# Designing a minibinder against RecR

A methionine on a helix of the bacterial recombination protein RecR offers a binder a flexible, nonpolar side chain to pack around. The surrounding site includes aromatic rings, charged residues and loops, and a 76-residue minibinder meets it with two helices.

Target sequence: MCVVENVQDVLAIENTQQYNGLYHVLGGIISPIDGIGPNDLEIESLVERVKTGEVKEVILALASTMEGDTTNFYISRKLKGVDVKLTVIARGISVGDELEYTDEVTLGRSILNRTIIEG

Starting binder: SNHLSPAEKRAALEKLIKDFNIFFDEFEEKWIAIAIEEYKKDKKATLGDLLKRIKNIKLGIKALRTFLISFLIKNQ

A model of the two together, with the target as the first chain:
Amino acid sequence: MCVVENVQDVLAIENTQQYNGLYHVLGGIISPIDGIGPNDLEIESLVERVKTGEVKEVILALASTMEGDTTNFYISRKLKGVDVKLTVIARGISVGDELEYTDEVTLGRSILNRTIIEG
Amino acid sequence: SNHLSPAEKRAALEKLIKDFNIFFDEFEEKWIAIAIEEYKKDKKATLGDLLKRIKNIKLGIKALRTFLISFLIKNQ
Repeated sequence: MCVVENVQDVLAIENTQQYNGLYHVLGGIISPIDGIGPNDLEIESLVERVKTGEVKEVILALASTMEGDTTNFYISRKLKGVDVKLTVIARGISVGDELEYTDEVTLGRSILNRTIIEG
Repeated sequence: SNHLSPAEKRAALEKLIKDFNIFFDEFEEKWIAIAIEEYKKDKKATLGDLLKRIKNIKLGIKALRTFLISFLIKNQ
């Protein structure tokens, strides 16, 4: 299952033709400036989906920003002790880039070369 | 969590806050290291540009830390 910020990110990953799994759309990232906290995001529903045991891997495909990395860490803490492989897309995407600004080939490679962060 | 005593809830919250503070300390080091590496590769960047970027990294991480620690306290 691939975790993304927005529906636009789903379309970007679909266009790579490298991923055939399910998506979970958070609806944002943790942002002090925008006043977006964890309860404003689809994080509890993500945890509930994973706890069903049908999800074998959670791939974090959020922006390579301070807010994106912070959101990744919060999710990792909510999944602590849950029997699931947690990975993050490869850092072949430039630091600070949104997925929608990344070219299709680079994004596809980042999915293929994803790394385990809790594993 | 509905079955935790008040003391167990406080201990769980304190542990979570501690883990977030450790994360943010390591996170600052990581982002500063990235800024330094990018500065070394950019022949157009000045030392003043690097120092300004490091200041902005520290301010951004402080904002994230304060925001999330406050959220954890309010929502437990």

All structures and outcomes here are computed predictions, and none has been confirmed by experiment. Each mutant carries edits to the running best, which is initially the starting binder.

## The nonpolar faces of the two helices

Problem: Does F23I+G60W help or harm binding?

Solution: It harms predicted binding. Binder F23, in the first helix, rests against target T70 and F73, while G60, in the second, only grazes target M66. The mutant has no reliable placement. Losing the ring or crowding the glycine's space could each be responsible.

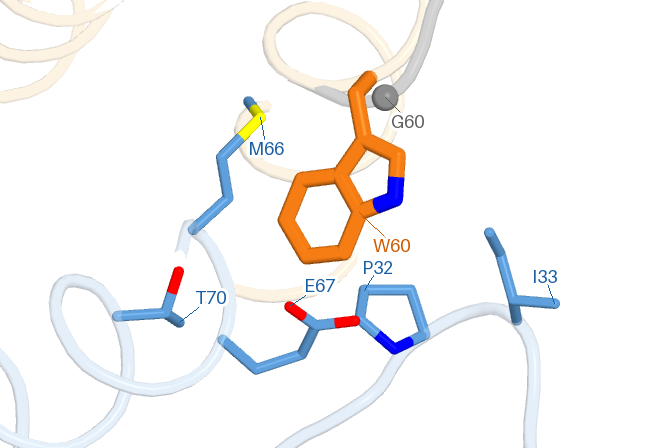
G60W near target P32, M66 and T70, with the old side chain gray, the new one orange and target residues blue. Throughout, dashed lines are the polar contacts of just the one model drawn; a bond that most other predictions lack is treated as absent in the text.

Problem: Does F23H+L72Y disrupt association with the target?

Solution: Yes, modelled association is severely disrupted, and the pose becomes uncertain. Histidine keeps a ring at binder position 23 but is more polar, which may suit target F73 poorly. Binder L72 only brushes target Y74, though a bulkier tyrosine could also contribute.

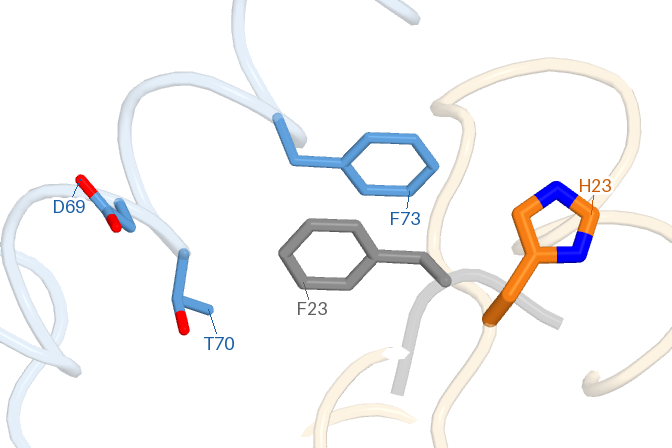
F23H laid onto the earlier pose, beside target D69, T70 and F73.

Problem: What would you anticipate from I57F?

Solution: A large decline in predicted binding. Binder I57, in the second helix, hardly reaches target M66, and the mutant cannot be placed reliably. So slight a contact does not explain the loss.

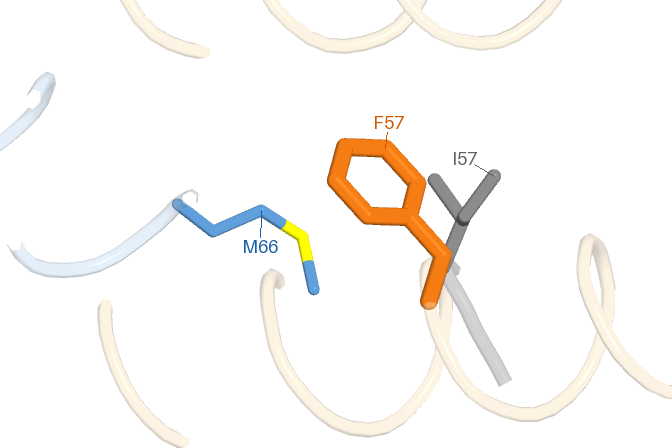
I57F laid onto the earlier pose, beside target M66.

Problem: Is F67W+L68Y deleterious to binding?

Solution: Yes, it is predicted to be strongly deleterious. Binder F67 lies across target I30, P32, G35, I36 and G37, mostly loop residues, while L68 meets target I30, P38 and T70. Both replacements are larger and may overfill this area, but no trustworthy pose is available to check.

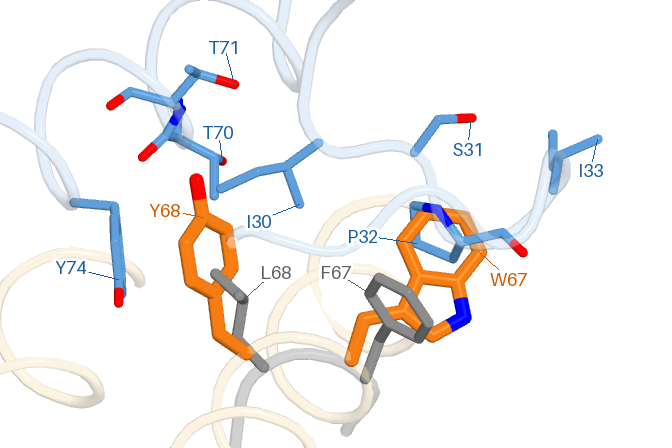
F67W+L68Y laid onto the earlier pose, near target I30, P32, T70 and Y74.

Problem: Is the binder improved by F20W+L68M?

Solution: It appears so, as predicted binding improves. Binder F20 touches target F73, Y74 and R77, whereas W20 covers target T70, F73 and Y74. Binder M68 keeps the leucine's partners and adds target Y74. A broad ring and a flexible chain may fit this helix better, though their contributions cannot be separated. This mutant becomes the running best.

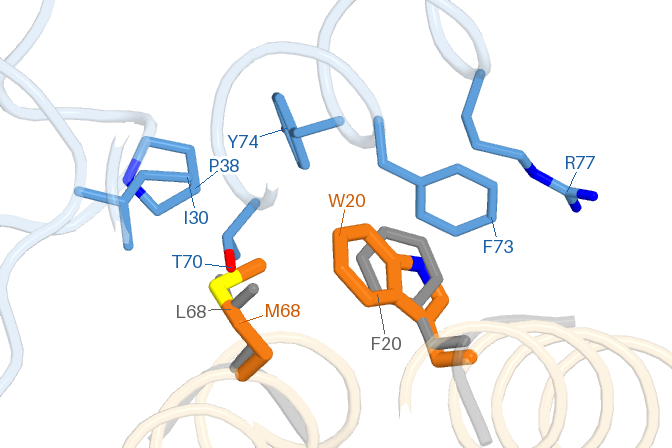
F20W+L68M among target I30, P38, T70, F73, Y74 and R77.

## Charged edges and target loops

Problem: Does F27Y+K30F help or harm binding?

Solution: It greatly harms computed binding, leaving the placement unclear. In the first helix, binder F27 lies against target M66 and D69, and binder K30 forms a salt bridge with that aspartate. Removing the lysine ends a possible repulsion from target R91 but sacrifices the bridge. The tyrosine's hydroxyl may also fit badly.

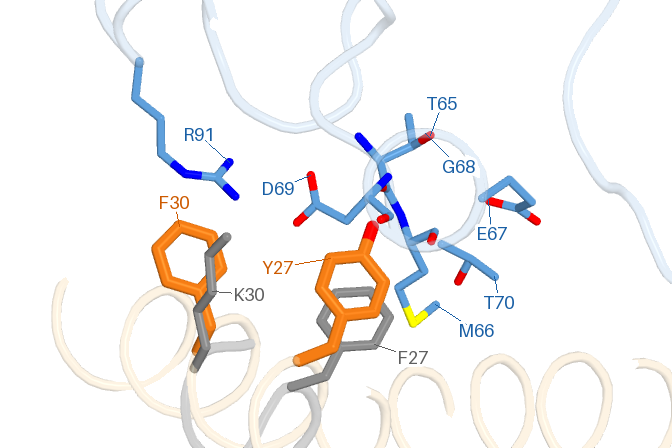
F27Y+K30F laid onto the earlier pose, near target M66, D69 and R91.

Problem: Does F67A disrupt association?

Solution: Yes, the prediction is severe disruption, with no dependable pose. Alanine is probably too short to cover the target stretch from I30 to G37. Because this edit comes alone, it points directly to the value of binder F67.

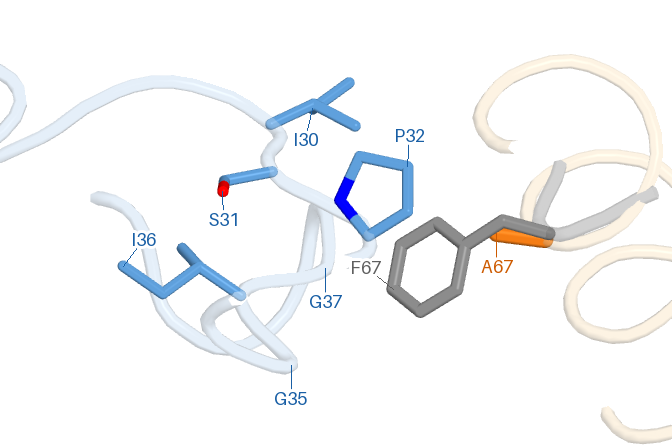
F67A laid onto the earlier pose, facing target I30, P32, G35, I36 and G37.

Problem: What outcome would you expect from L16E+D19E?

Solution: An improvement in modelled binding. In the first helix, binder L16 scarcely touches target R77, but E16 forms a salt bridge with it. Binder E19 still leans on that arginine, without the bridge that D19 makes. The charge pairing thus moves, perhaps to a better geometry, and both edits join the running best.

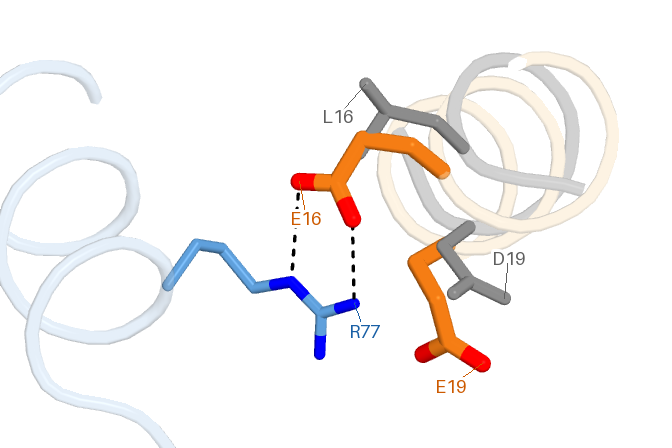
L16E+D19E beside target R77.

Problem: Is E16W+F23S deleterious to binding?

Solution: Yes, predicted binding falls steeply, and the new contacts are uncertain. Tryptophan cannot replace binder E16's salt bridge to target R77, and serine offers little of F23's surface to target T70 and F73. Either loss could matter.

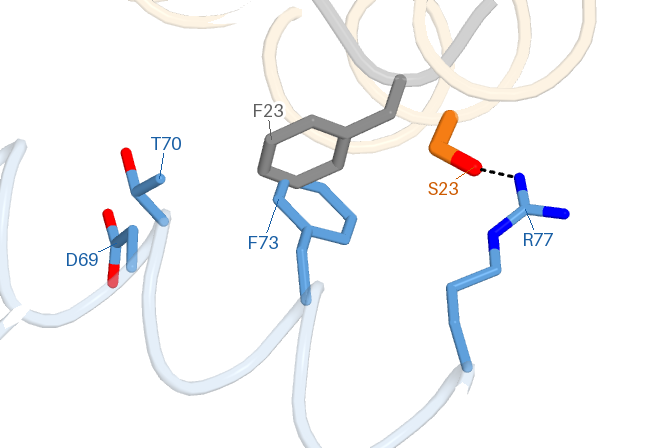
F23S near target D69, T70, F73 and R77.

Problem: Is the binder improved by W31Q+M68Y?

Solution: It appears not, as computed binding is far worse and no convincing pose emerges. Binder W31 covers target S64, T65, M66 and V95 and hydrogen-bonds to target D69. Glutamine lacks that broad surface. At binder position 68, a rigid tyrosine may fit poorly among target I30, P38, T70 and Y74, although neither mutant containing it tests it alone.

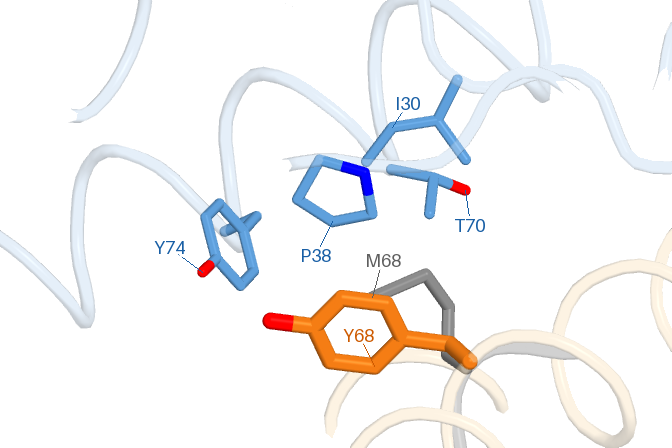
M68Y laid onto the earlier pose, among target I30, P38, T70 and Y74.

## Along the target helix from M66 to R77

Problem: Does I34E+I61L help or harm binding?

Solution: Neither, really, according to the prediction. Binder I34 lightly touches target R91 and V95. E34 gains a salt bridge to that arginine, but binder K30 loses its bridge to target D69, so the effects may cancel. Binder L61 meets target M66 as the isoleucine does. Neither edit is kept.

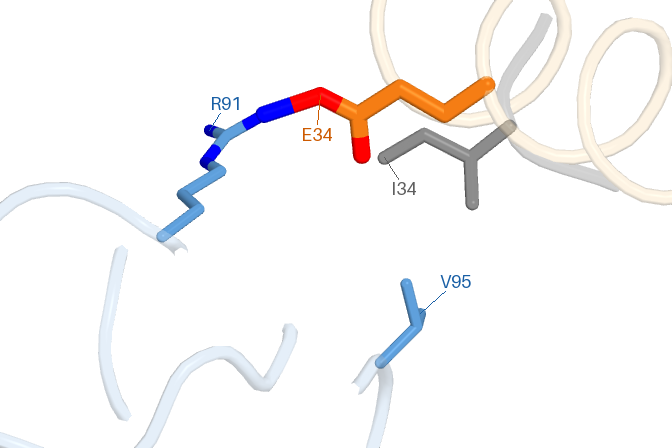
I34E beside target R91 and V95.

Problem: Does F27L disrupt association?

Solution: No, predicted association is promoted. Binder L27 retains the contacts with target M66 and D69. Meanwhile, binder F23 reaches target D69, binder L64 reaches target E67, and binder K15 no longer sits near the like charge of target K80. The smaller side chain may let the helices settle more snugly. F27L enters the running best.

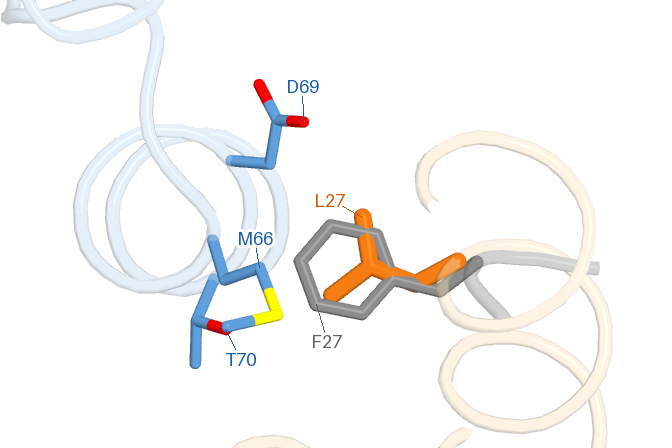
F27L against target M66, D69 and T70.

Problem: If you try F24Y, what do you anticipate?

Solution: Essentially no change in modelled binding. Binder F24 presses on target T70, whereas Y24 hydrogen-bonds to it, and binder A63 loses contact with target P32. Trading packing for a polar bond seems to come out even, and the edit is not retained.

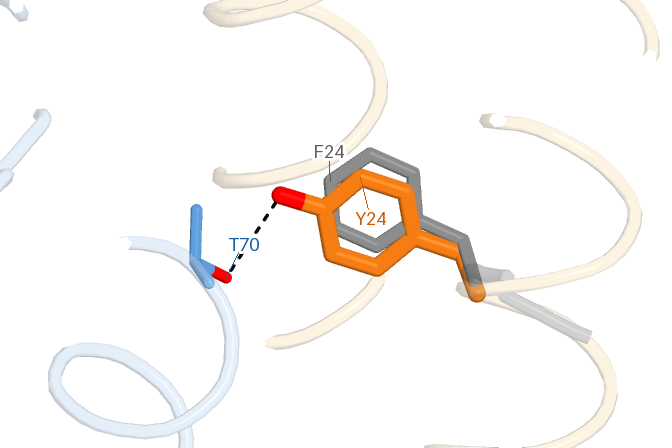
F24Y beside target T70.

Problem: Is W31Y+I61V deleterious to binding?

Solution: No, it is predicted to be neutral. Binder Y31 gives up target S64 but keeps T65, M66, V95 and the hydrogen bond to D69. It also packs against that aspartate and hydrogen-bonds to the backbone of target T65. These gains may offset the losses, as binder V61 only skims target M66 and binder I34 no longer rests on target R91. The running best stays.

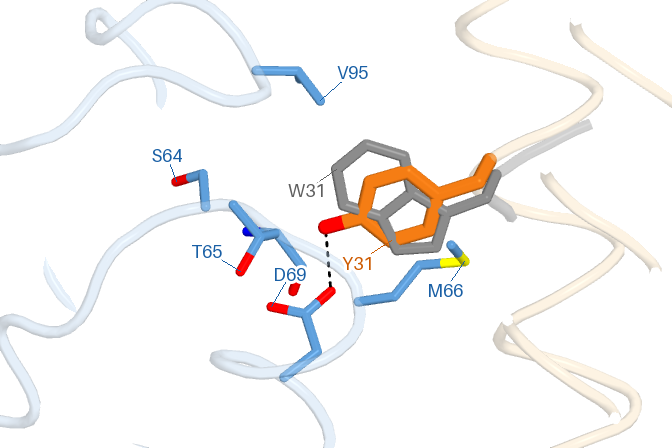
W31Y among target S64, T65, M66, D69 and V95.

Problem: Is the binder improved by W20E+W31S?

Solution: It appears not, as predicted binding worsens greatly. Binder E20 keeps target F73 and gains a salt bridge to target R77, but loses target T70 and Y74. Binder S31 retains only a faint contact with target M66. Binder E19 and I34 also stop packing against target R77 and R91, respectively. A new charge pair apparently cannot replace so much nonpolar contact.

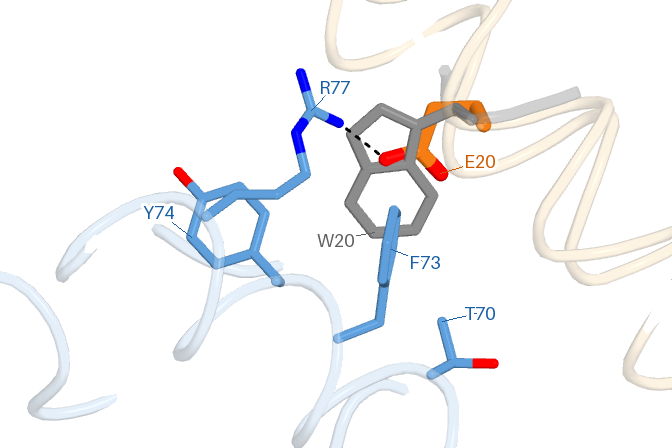
W20E near target T70, F73, Y74 and R77.

Problem: Does E16Y+F23K help or harm binding?

Solution: It harms computed binding badly, and the arrangement is unresolved. Tyrosine removes binder E16's charge pairing with target R77. Lysine puts a charge where binder F23 lies on target D69, T70 and F73. Any attraction to the aspartate seems insufficient to compensate.

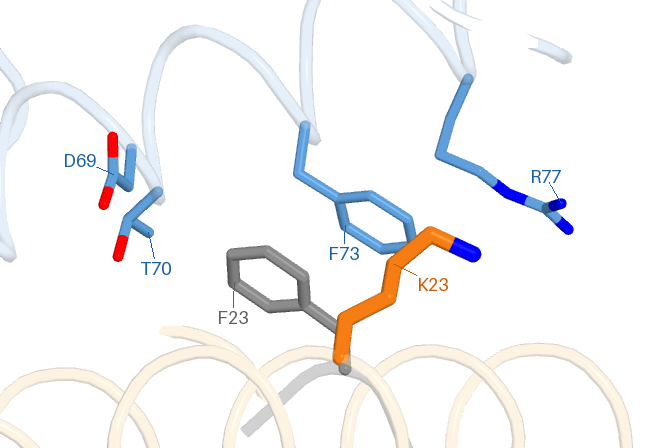
F23K laid onto the earlier pose, near target D69, T70, F73 and R77.

Problem: Does W31Y alone disrupt association?

Solution: No, modelled association is essentially unaffected. Binder Y31 again covers target T65, M66, D69 and V95, with hydrogen bonds to the T65 backbone and to D69, while binder I34 slips off target R91. Tyrosine seems an adequate substitute, and the matching result with I61V suggests that the valine costs little. W31 stays.

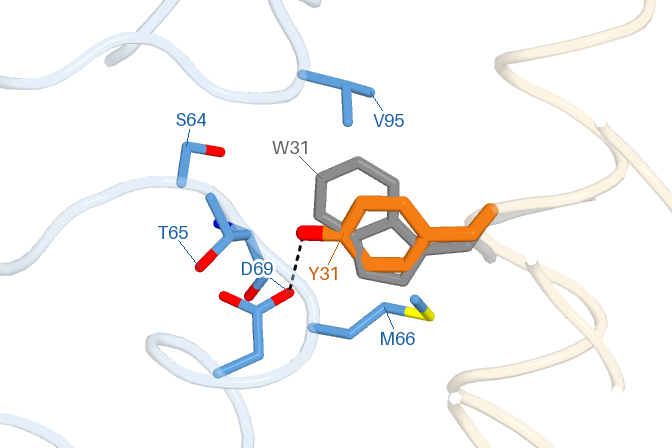
W31Y beside target S64, T65, M66, D69 and V95.

## The whole interface

The best design overall carries L16E+D19E+F20W+F27L+L68M. It ranks far above the start in predicted binding, and its interface is modelled with confidence.

Final binder: SNHLSPAEKRAALEKEIKEWNIFFDELEEKWIAIAIEEYKKDKKATLGDLLKRIKNIKLGIKALRTFMISFLIKNQ

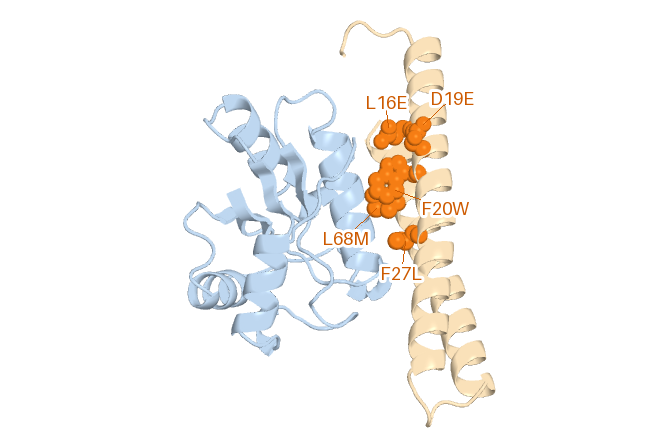
The final complex, with the target pale blue, the binder pale orange and side chains that differ from the start as orange spheres.

The predictions favor a broad nonpolar face along the target helix. Binder W20, F23, F24 and M68 cover the area around target T70, F73 and Y74, while binder L27, I61 and L64 surround target M66. Leucine is preferred to phenylalanine at position 27, and position 24 tolerates tyrosine.

Against the target's loops, they favor aromatic rings: phenylalanine at binder position 67, and tryptophan or tyrosine at 31. At the edges they favor complementary charges, with binder E16 and E19 beside target R77 and binder K30 beside target D69. Binder F71 and N75 both contact target N39, but no mutant tests them.

The clearest edits to avoid are F67A and I57F, each predicted to be very costly alone. Paired edits also argue, less directly, against replacing binder F23, placing tyrosine at 68, removing the charge at 16 or 30, or exchanging the rings at 20 and 31 for smaller polar side chains.